The target was a bacterial cysteine-rich small domain protein.

Target sequence: MSEYYKFFQNKKCEYFPCHKGIPEEDFNCLFCYCPLYTLGKSCGGNCEFLENGVKSCMKCGFPHQRSNYDKIISRFQEIIAVMAASDKGDMPHEM

Starting nanobody (VHH), numbered sequentially along the chain: DVQLVESGGGLVQPGGSLRLSCAASGDYFYLYTVGWYRQAPGKQRELVATINPLGRTRYADSVKGRFTISRDNAKNTVYLQMNSLRPEDTAVYYCNAIWMPHPGRPLDYWGQGTLVTVSS

Structure prediction before any mutation:
Amino acid sequence: MSEYYKFFQNKKCEYFPCHKGIPEEDFNCLFCYCPLYTLGKSCGGNCEFLENGVKSCMKCGFPHQRSNYDKIISRFQEIIAVMAASDKGDMPHEM
Amino acid sequence: DVQLVESGGGLVQPGGSLRLSCAASGDYFYLYTVGWYRQAPGKQRELVATINPLGRTRYADSVKGRFTISRDNAKNTVYLQMNSLRPEDTAVYYCNAIWMPHPGRPLDYWGQGTLVTVSS
């Protein structure tokens, strides 16, 4: 059974590959705009927070590694929790 | 791309007020976190105030209660209202707009600066 939905490469992207250290055959663009961004410091990737409070993922290859697909999907309950908190006006994660 | 133009700087007496403007051209400015930074001669550039896309603000301790950052997304403009100015506020003030969720295209833009001089 195919798993094509777990992997995508945009080789026409002007910045491809935008991170070092990942073999091209495993370089996944599916999560380029990482769904874990909204988890702030708790995202489990290699993020930085700039002086102005902005979360920077420029050095984070975590979402681009093909083998990390399931690790990202497993965090969806946390993403749903952020959505639920936003609806109640409770605790948005730091951006 | 975004281009930023600061204005509103000038010479003012201690205790006076100035309003700086950062006018942006380009798409999606309302999605950027915008900050005012300042650099006095011989010093490193320092953060003064920021405002994020949701309107939440942050201030350096040295300016809290005296400076107010605000944004008008319809005009693509961010303001810094500076009250109770002191000689130590003398600096070139820079506007910065940043949006960095994408690792391949850092969206980090700076204006050219506007000079504020607080002197008797």
């Amino acid at each position: 059974m195919s798993e094509y939905y777990k992997f995508f490469q945009n080789k026409k992207c002007e910045y491809f590959p935008c991170h070092k250290g990942i073999p091209e055959e495993d370089f996944n663009c599916l999560f380029c705009y990482c769904p874990l961004y909204t988890l702030g410091k708790s995202c489990g990737g290699n993020c930085e927070f700039l002086e102005n409070g902005v979360k920077s993922c420029m050095k984070c290859g975590f979402p681009h590694q093909r083998s990390n697909y399931d690790k990202i999907i497993s965090r969806f309950q946390e993403i749903i929790a952020v959505m639920a908190a936003s609806d109640k006006g409770d605790m948005p994660h730091e951006m | 791309d975004v281009q930023l133009v600061e204005s509103g700087g000038g010479l003012v007496q201690p205790g006076g007020s100035l309003r700086l403007s950062c006018a942006a051209s380009g798409d999606y400015f309302y999605l950027y976190t915008v900050g005012w930074y300042r650099q006095a001669p011989g010093k490193q550039r320092e953060l003064v105030a920021t405002i994020n896309p949701l309107g939440r603000t942050r201030y350096a301790d040295s300016v809290k209660g005296r400076f107010t950052i605000s944004r008008d997304n319809a005009k693509n403009t961010v303001y810094l209202q500076m009250n109770s100015l002191r000689p130590e506020d003398t600096a070139v003030y820079y506007c910065n707009a940043i949006w960095m969720p994408h690792p391949g295209r850092p969206l980090d833009y700076w204006g050219q600066g506007t000079l504020v001089t607080v002197s008797s």

Every structure and every effect on binding described here came from computation, and none was measured in an experiment.

## Step 1: D108N

For D108N, in the binder's CDR3 loop, the verdict was that predicted binding held steady. Neither Asp108 nor Asn108 kept a consistent contact with the target, so removing the negative charge probably mattered little to the interface. The starting design remained the best so far.

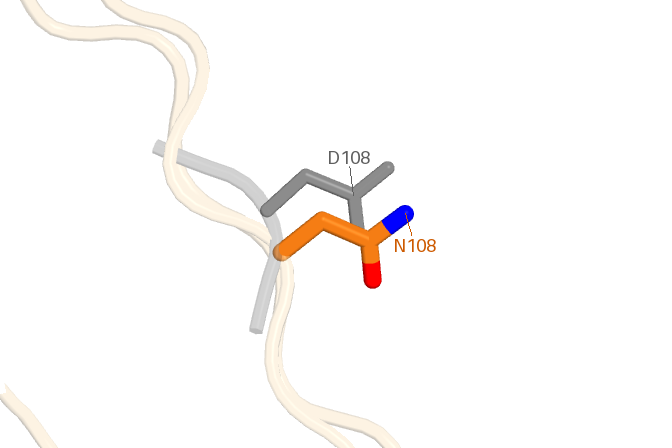
The D108N swap, with the old side chain in gray and the new one in orange; target residues, blue in close-ups, are too distant to appear here. The close-ups each come from a single predicted structure, whose polar contacts are dashed; the description keeps to bonds found in a majority of the models.

## Step 2: M100V

Relative to the best design so far, the CDR3 swap M100V was predicted to bind worse. Met100 had rested against the target's Ser56 and Met58, whereas the valine variant could not be placed with confidence. Valine is also hydrophobic, but it is short and branches near the backbone, so it may have lacked the reach this site needed. Methionine stayed.

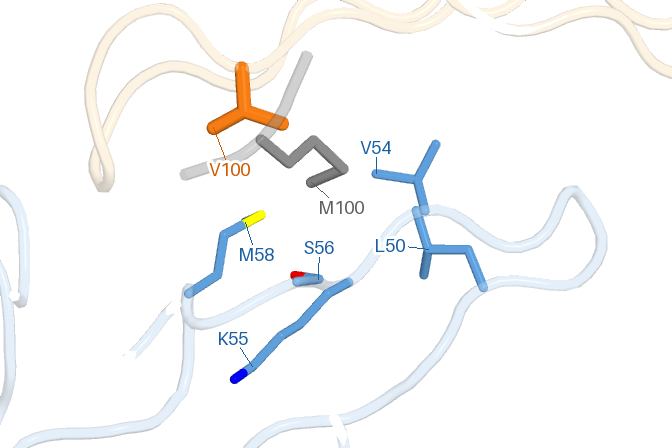
The M100V swap beside the target's Leu50, Val54, Lys55, Ser56 and Met58.

## Step 3: I98H

Our model estimated that I98H, also in CDR3, diminished binding. Ile98 had made a hydrophobic contact with the target's Val54, and with histidine there was no reliable binding arrangement. A polar ring was plausibly a poor partner for valine's methyl groups. The swap was dropped.

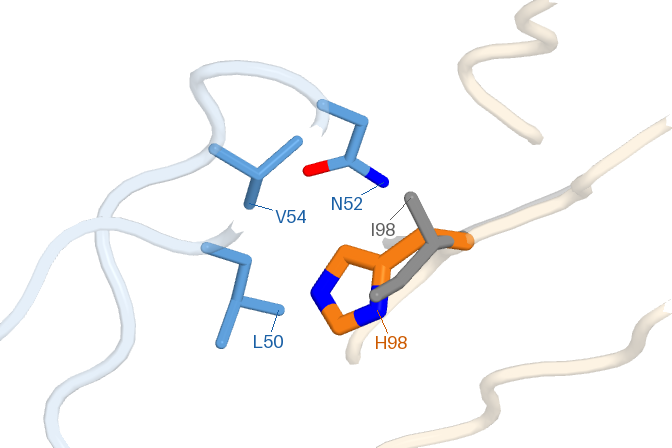
The I98H swap beside the target's Leu50, Asn52 and Val54.

## Step 4: R58P

Next came R58P in CDR2; against the best design so far, predicted binding was about unchanged. Arg58 had formed a hydrogen bond to the backbone of the target's Asn52, while Pro58 made no lasting contact. This suggested that the bond contributed little, as often happens where water can satisfy the same groups. With nothing gained, arginine was retained.

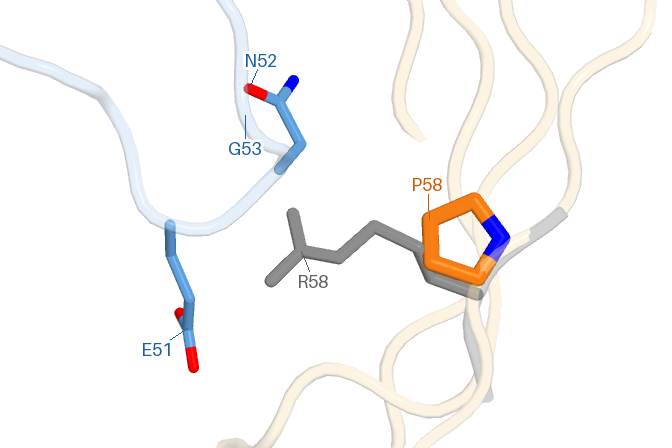
The R58P swap near the target's Glu51, Asn52 and Gly53.

## Step 5: M100F

The computed verdict on M100F in CDR3 was improved binding. Where Met100 had touched the target's Ser56 and Met58, Phe100 lay against Val54 and Ser56. Further along the loop, the binder's Pro103 exchanged its contact with the target's His19 for one with Tyr33.

Phenylalanine offers a broad, rigid, nonpolar face. Taken with the valine result, this suggested that size mattered here as well as hydrophobicity. M100F was carried forward.

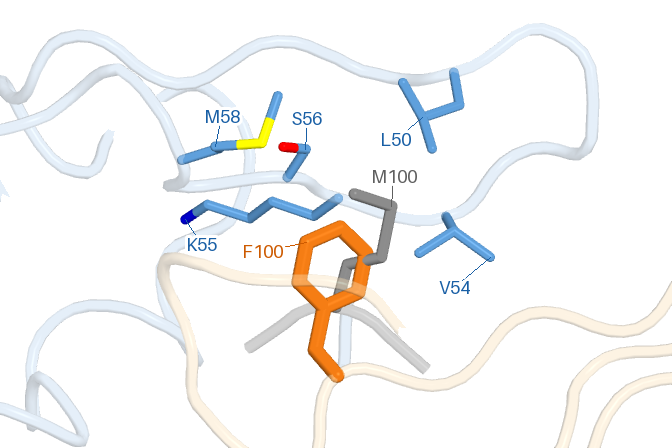
The M100F swap beside the target's Leu50, Val54, Lys55, Ser56 and Met58.

## Step 6: T50H

Compared with the best design so far, now carrying Phe100, T50H in CDR2 was expected to bind far worse. The binder's Thr50 had sat against Asn52, in a target loop, and the histidine variant had no dependable placement. A ring may have been too bulky for a space that accommodated threonine. The swap was discarded.

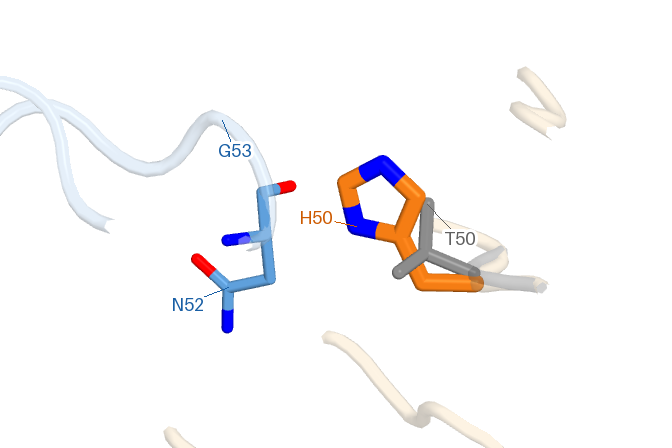
The T50H variant laid onto the earlier design's pose, with the target's Asn52 and Gly53.

## Step 7: P101Y

By our model's estimate, P101Y in CDR3 weakened binding. The backbone of Pro101 had been hydrogen-bonded to the target's Tyr33. Tyr101 instead leaned on the target's Cys57 and hydrogen-bonded to its backbone. Meanwhile, the binder's Phe100 lost the target's Val54 and Ser56, and the binder's His102 lost the target's Cys18.

Proline restricts the backbone and may have held its neighbors in position. The new contacts apparently did not repay those losses, and Pro101 stayed.

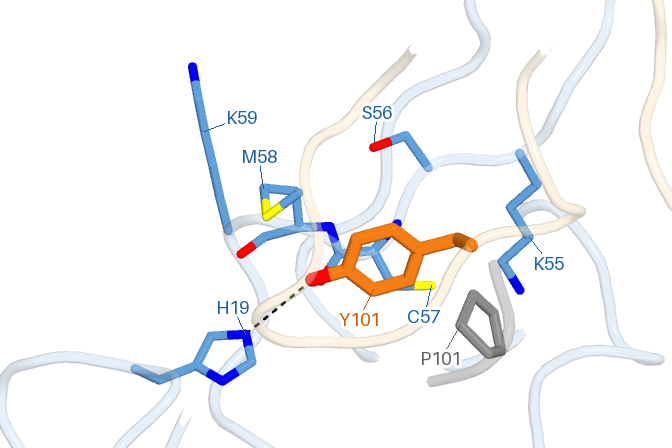
The P101Y swap, with the old binder laid onto the new pose, near the target's His19 and Lys55 through Lys59.

## Step 8: P103H

This step tried P103H in CDR3; relative to the best design so far, predicted binding deteriorated sharply. Pro103 had nestled against the target's Cys32 and Tyr33, but the variant's position on the target was uncertain. Proline rings often pair well with aromatic side chains, and the larger, more polar histidine may have spoiled both that fit and the loop's shape. Proline was kept.

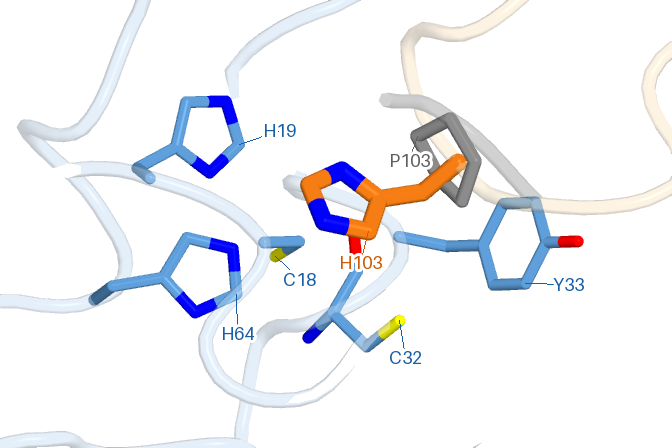
The P103H swap among the target's Cys18, His19, Cys32, Tyr33 and His64.

## Step 9: P106Y

For P106Y in CDR3, the predicted verdict was worse binding. Tyr106 preserved proline's contact with the target's Met58 and added Leu50, but contacts changed well beyond this site. The binder's Tyr37 met the target's Glu51, its Arg45 formed a salt bridge with that glutamate, and its Ile98 gained the target's Val54. In exchange, the binder's Thr33, Leu47 and Thr50 lost the target's Val54, Glu51 and Asn52, respectively.

Accommodating the large ring seemed to cost more than it returned, even with a new salt bridge. The swap was not kept.

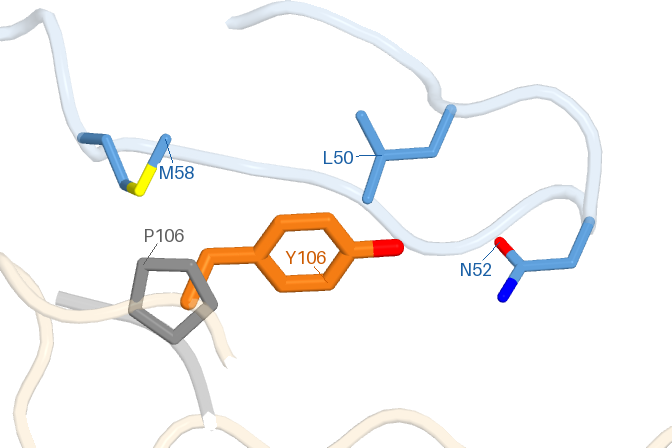
The P106Y swap beside the target's Leu50, Asn52 and Met58.

## Step 10: G104A

Relative to the best design so far, G104A in CDR3 was predicted to bind better. Gly104 had only grazed the target's Met58, whereas Ala104 settled against the target's Cys18. The added methyl group supplies a little nonpolar surface and limits backbone flexibility, and either effect could have helped. G104A joined M100F in the best design so far.

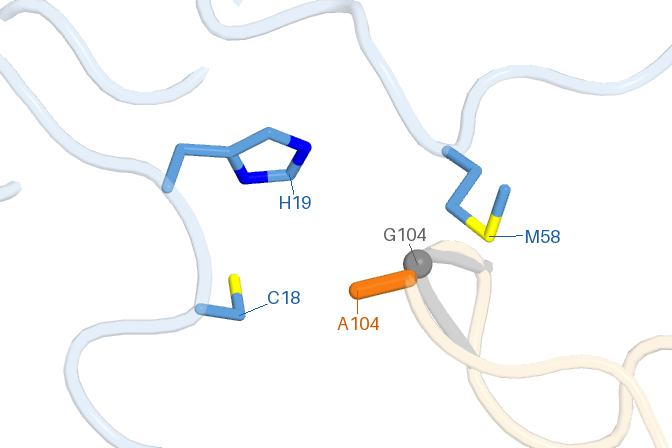
The G104A swap near the target's Cys18, His19 and Met58.

## Step 11: P103I

Our model estimated that P103I in CDR3 greatly diminished binding. The binder shifted on the target, and Pro103's contacts with the target's Cys32 and Tyr33 gave way to faint ones between Ile103 and the target's Cys18, His19, Cys57 and Met58. Since nonpolar isoleucine and polar histidine both fared badly, proline's compact ring and backbone constraint were probably what counted. The swap was rejected.

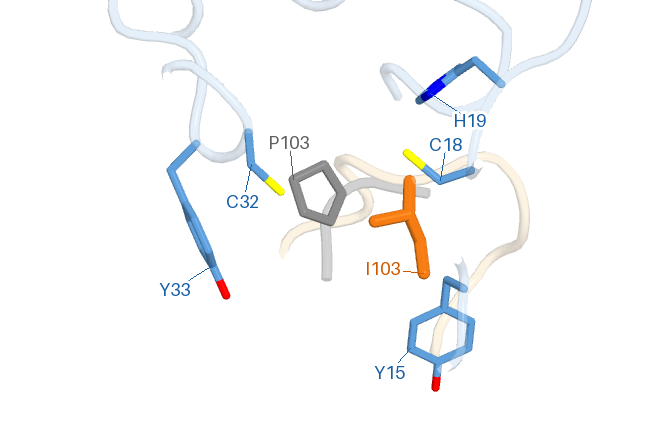
The P103I swap among the target's Tyr15, Cys18, His19, Cys32 and Tyr33.

## Step 12: R58Y

Next was R58Y in CDR2; against the best design so far, computed binding deteriorated. In that design Arg58 only brushed the target's Asn52 and Gly53, and Tyr58 found no stable partner. Proline had also lacked contacts here without an evident penalty, so the contacts did not explain this result. Arg58 stayed.

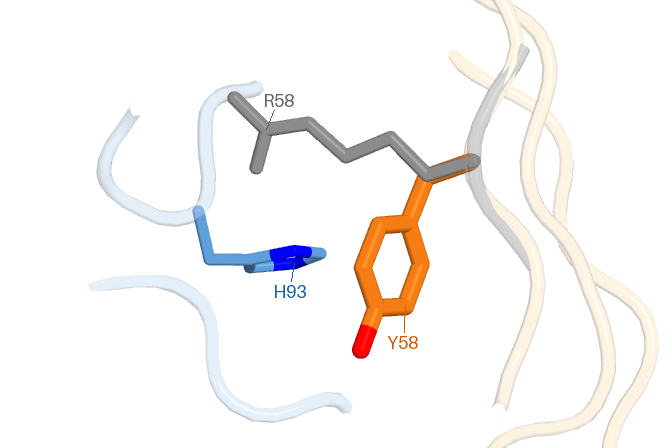
The R58Y swap, with the old binder laid onto the new pose and the target's His93 drawn.

## Step 13: F100N

The verdict on F100N in CDR3 was that modelled binding became far worse. Phe100 had covered Val54 and Ser56 on a target strand, and the asparagine variant yielded no trustworthy arrangement. A small polar amide presumably could not replace the ring's nonpolar surface. Phenylalanine was retained.

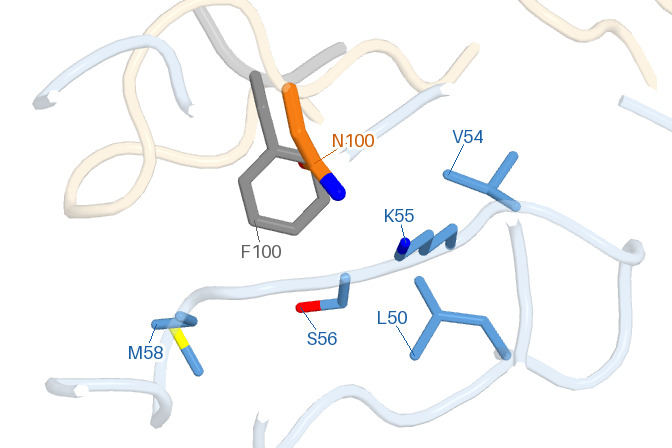
The F100N swap beside the target's Leu50, Val54, Lys55, Ser56 and Met58.

## Step 14: P106L

Compared with the best design so far, P106L in CDR3 was expected to bind better. Pro106 had pressed against the target's Met58, while Leu106 only skimmed Leu50 and Met58. The gains lay nearby: the binder's Ile98 picked up the target's Leu50 and Val54, and its Phe100 also reached Leu50. The binder's His102 and Ala104 both lost the target's Cys18.

Leucine may have let its neighbors settle onto the hydrophobic patch without the wider disruption seen with tyrosine. P106L was carried forward with M100F and G104A.

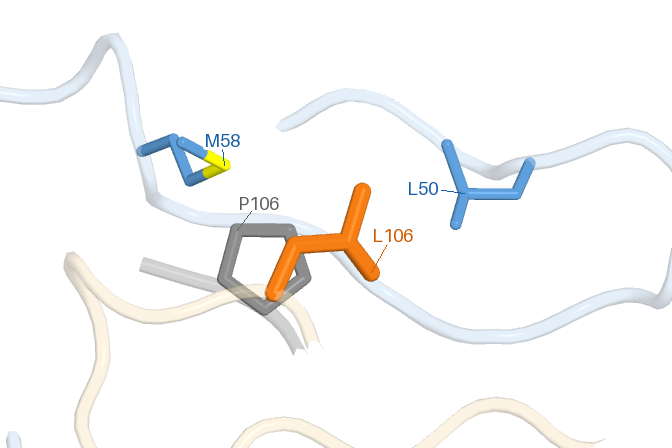
The P106L swap beside the target's Leu50 and Met58.

## Step 15: Y28F

By our model's estimate, Y28F in CDR1 left binding essentially unchanged. Neither Tyr28 nor Phe28 engaged the target consistently, so the hydroxyl group appeared to have no interface role to lose. The swap was not adopted.

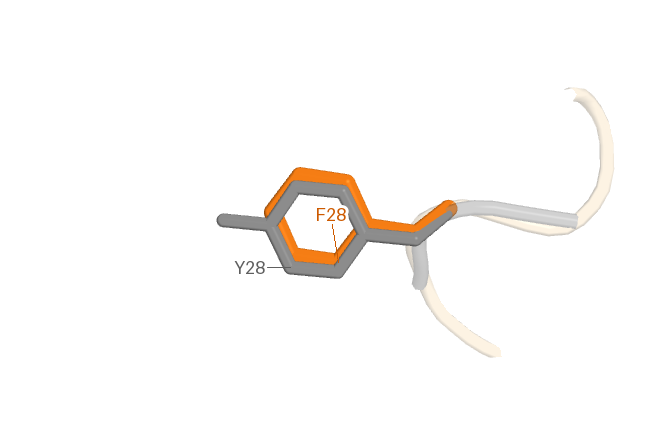
The Y28F swap, with no target residue near enough to be drawn.

## Step 16: F100D

This step tried F100D in CDR3; relative to the best design so far, predicted binding fell steeply. Phe100 had by now been in contact with the target's Leu50, Val54, Ser56 and Met58, whereas Asp100 scarcely reached Lys55, Ser56 and Cys57. The binder's Ala104 regained the target's Cys18 and its Leu106 closed onto the target's Leu50, but these did not compensate.

Stripping water from a carboxylate is costly, which probably made the short, charged aspartate a poor match for this largely nonpolar surface. Phe100 stayed.

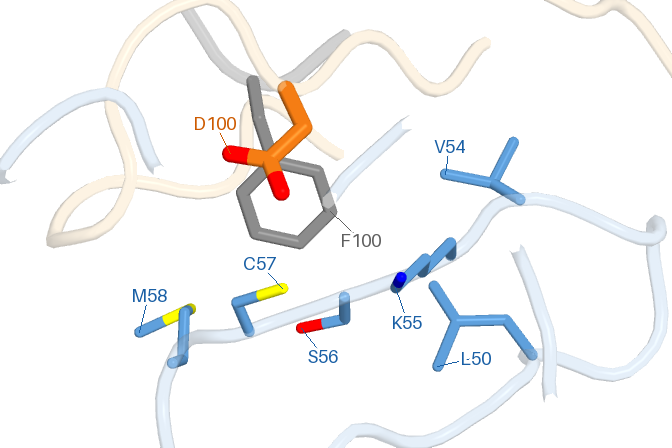
The F100D swap beside the target's Leu50 and Val54 through Met58.

## Step 17: I98Q

For I98Q in CDR3, the computed verdict was much worse binding. Gln98 traded isoleucine's contacts with the target's Leu50 and Val54 for a hydrogen bond to Asn52. The binder's His102 gained the target's Cys18 but lost Tyr33, and its Ala104 lost the target's Tyr15. As with histidine, a polar side chain seemed unable to replace hydrophobic packing here, even when it found a hydrogen-bond partner. Isoleucine was kept.

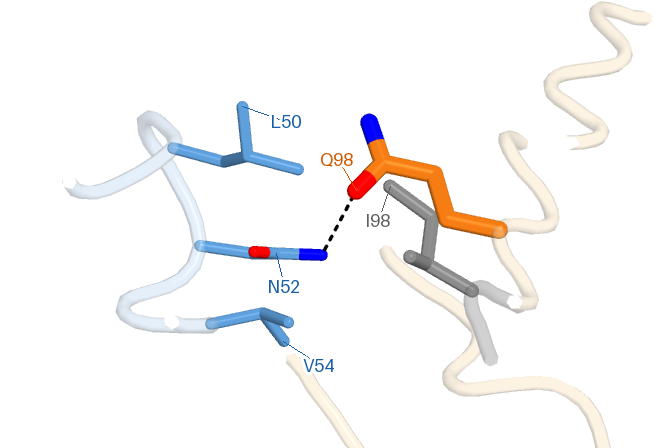
The I98Q swap beside the target's Leu50, Asn52 and Val54.

## What the predictions favored

The best design overall carried M100F, G104A and P106L. It was predicted to bind far better than the start, with moderate confidence in its modelled interface.

Final sequence: DVQLVESGGGLVQPGGSLRLSCAASGDYFYLYTVGWYRQAPGKQRELVATINPLGRTRYADSVKGRFTISRDNAKNTVYLQMNSLRPEDTAVYYCNAIWFPHPARLLDYWGQGTLVTVSS

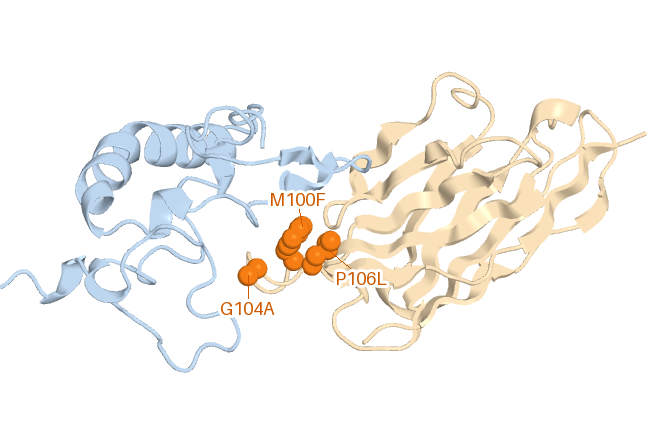
The whole final complex, with the target in pale blue, the binder in pale orange and the side chains that differ from the start as orange spheres.

The predictions favored a CDR3 that covered the target's Leu50, Val54, Ser56 and Met58 with nonpolar side chains. Among the residues tried, that meant aliphatic isoleucine at binder position 98 and large, aromatic phenylalanine at 100. Leucine did best at 106, apparently by supporting those neighbors.

The intervening stretch of the loop met the target's Tyr15, Cys32 and Tyr33. Here the predictions favored prolines at binder positions 101 and 103, and alanine over glycine at 104, which ended up against Tyr15. The binder's His102 and Arg105 also touched this surface but were never varied.

Outside CDR3, the binder's Thr33, Thr50, Arg58 and framework Leu47 lay along the target's Glu51, Asn52 and Val54. Compact threonine was strongly preferred to histidine at 50, while position 58 tolerated proline but did worse with tyrosine. Thr33 and Leu47 went untested, and conservative swaps at the noncontacting positions 28 and 108 made little difference.

The predictions argued against polar residues at 98, small or charged ones at 100, the tested replacements of Pro101 and Pro103, and bulky rings at 50 or 106. They favored preserving hydrophobic packing and loop shape over gaining a hydrogen bond or salt bridge at their expense.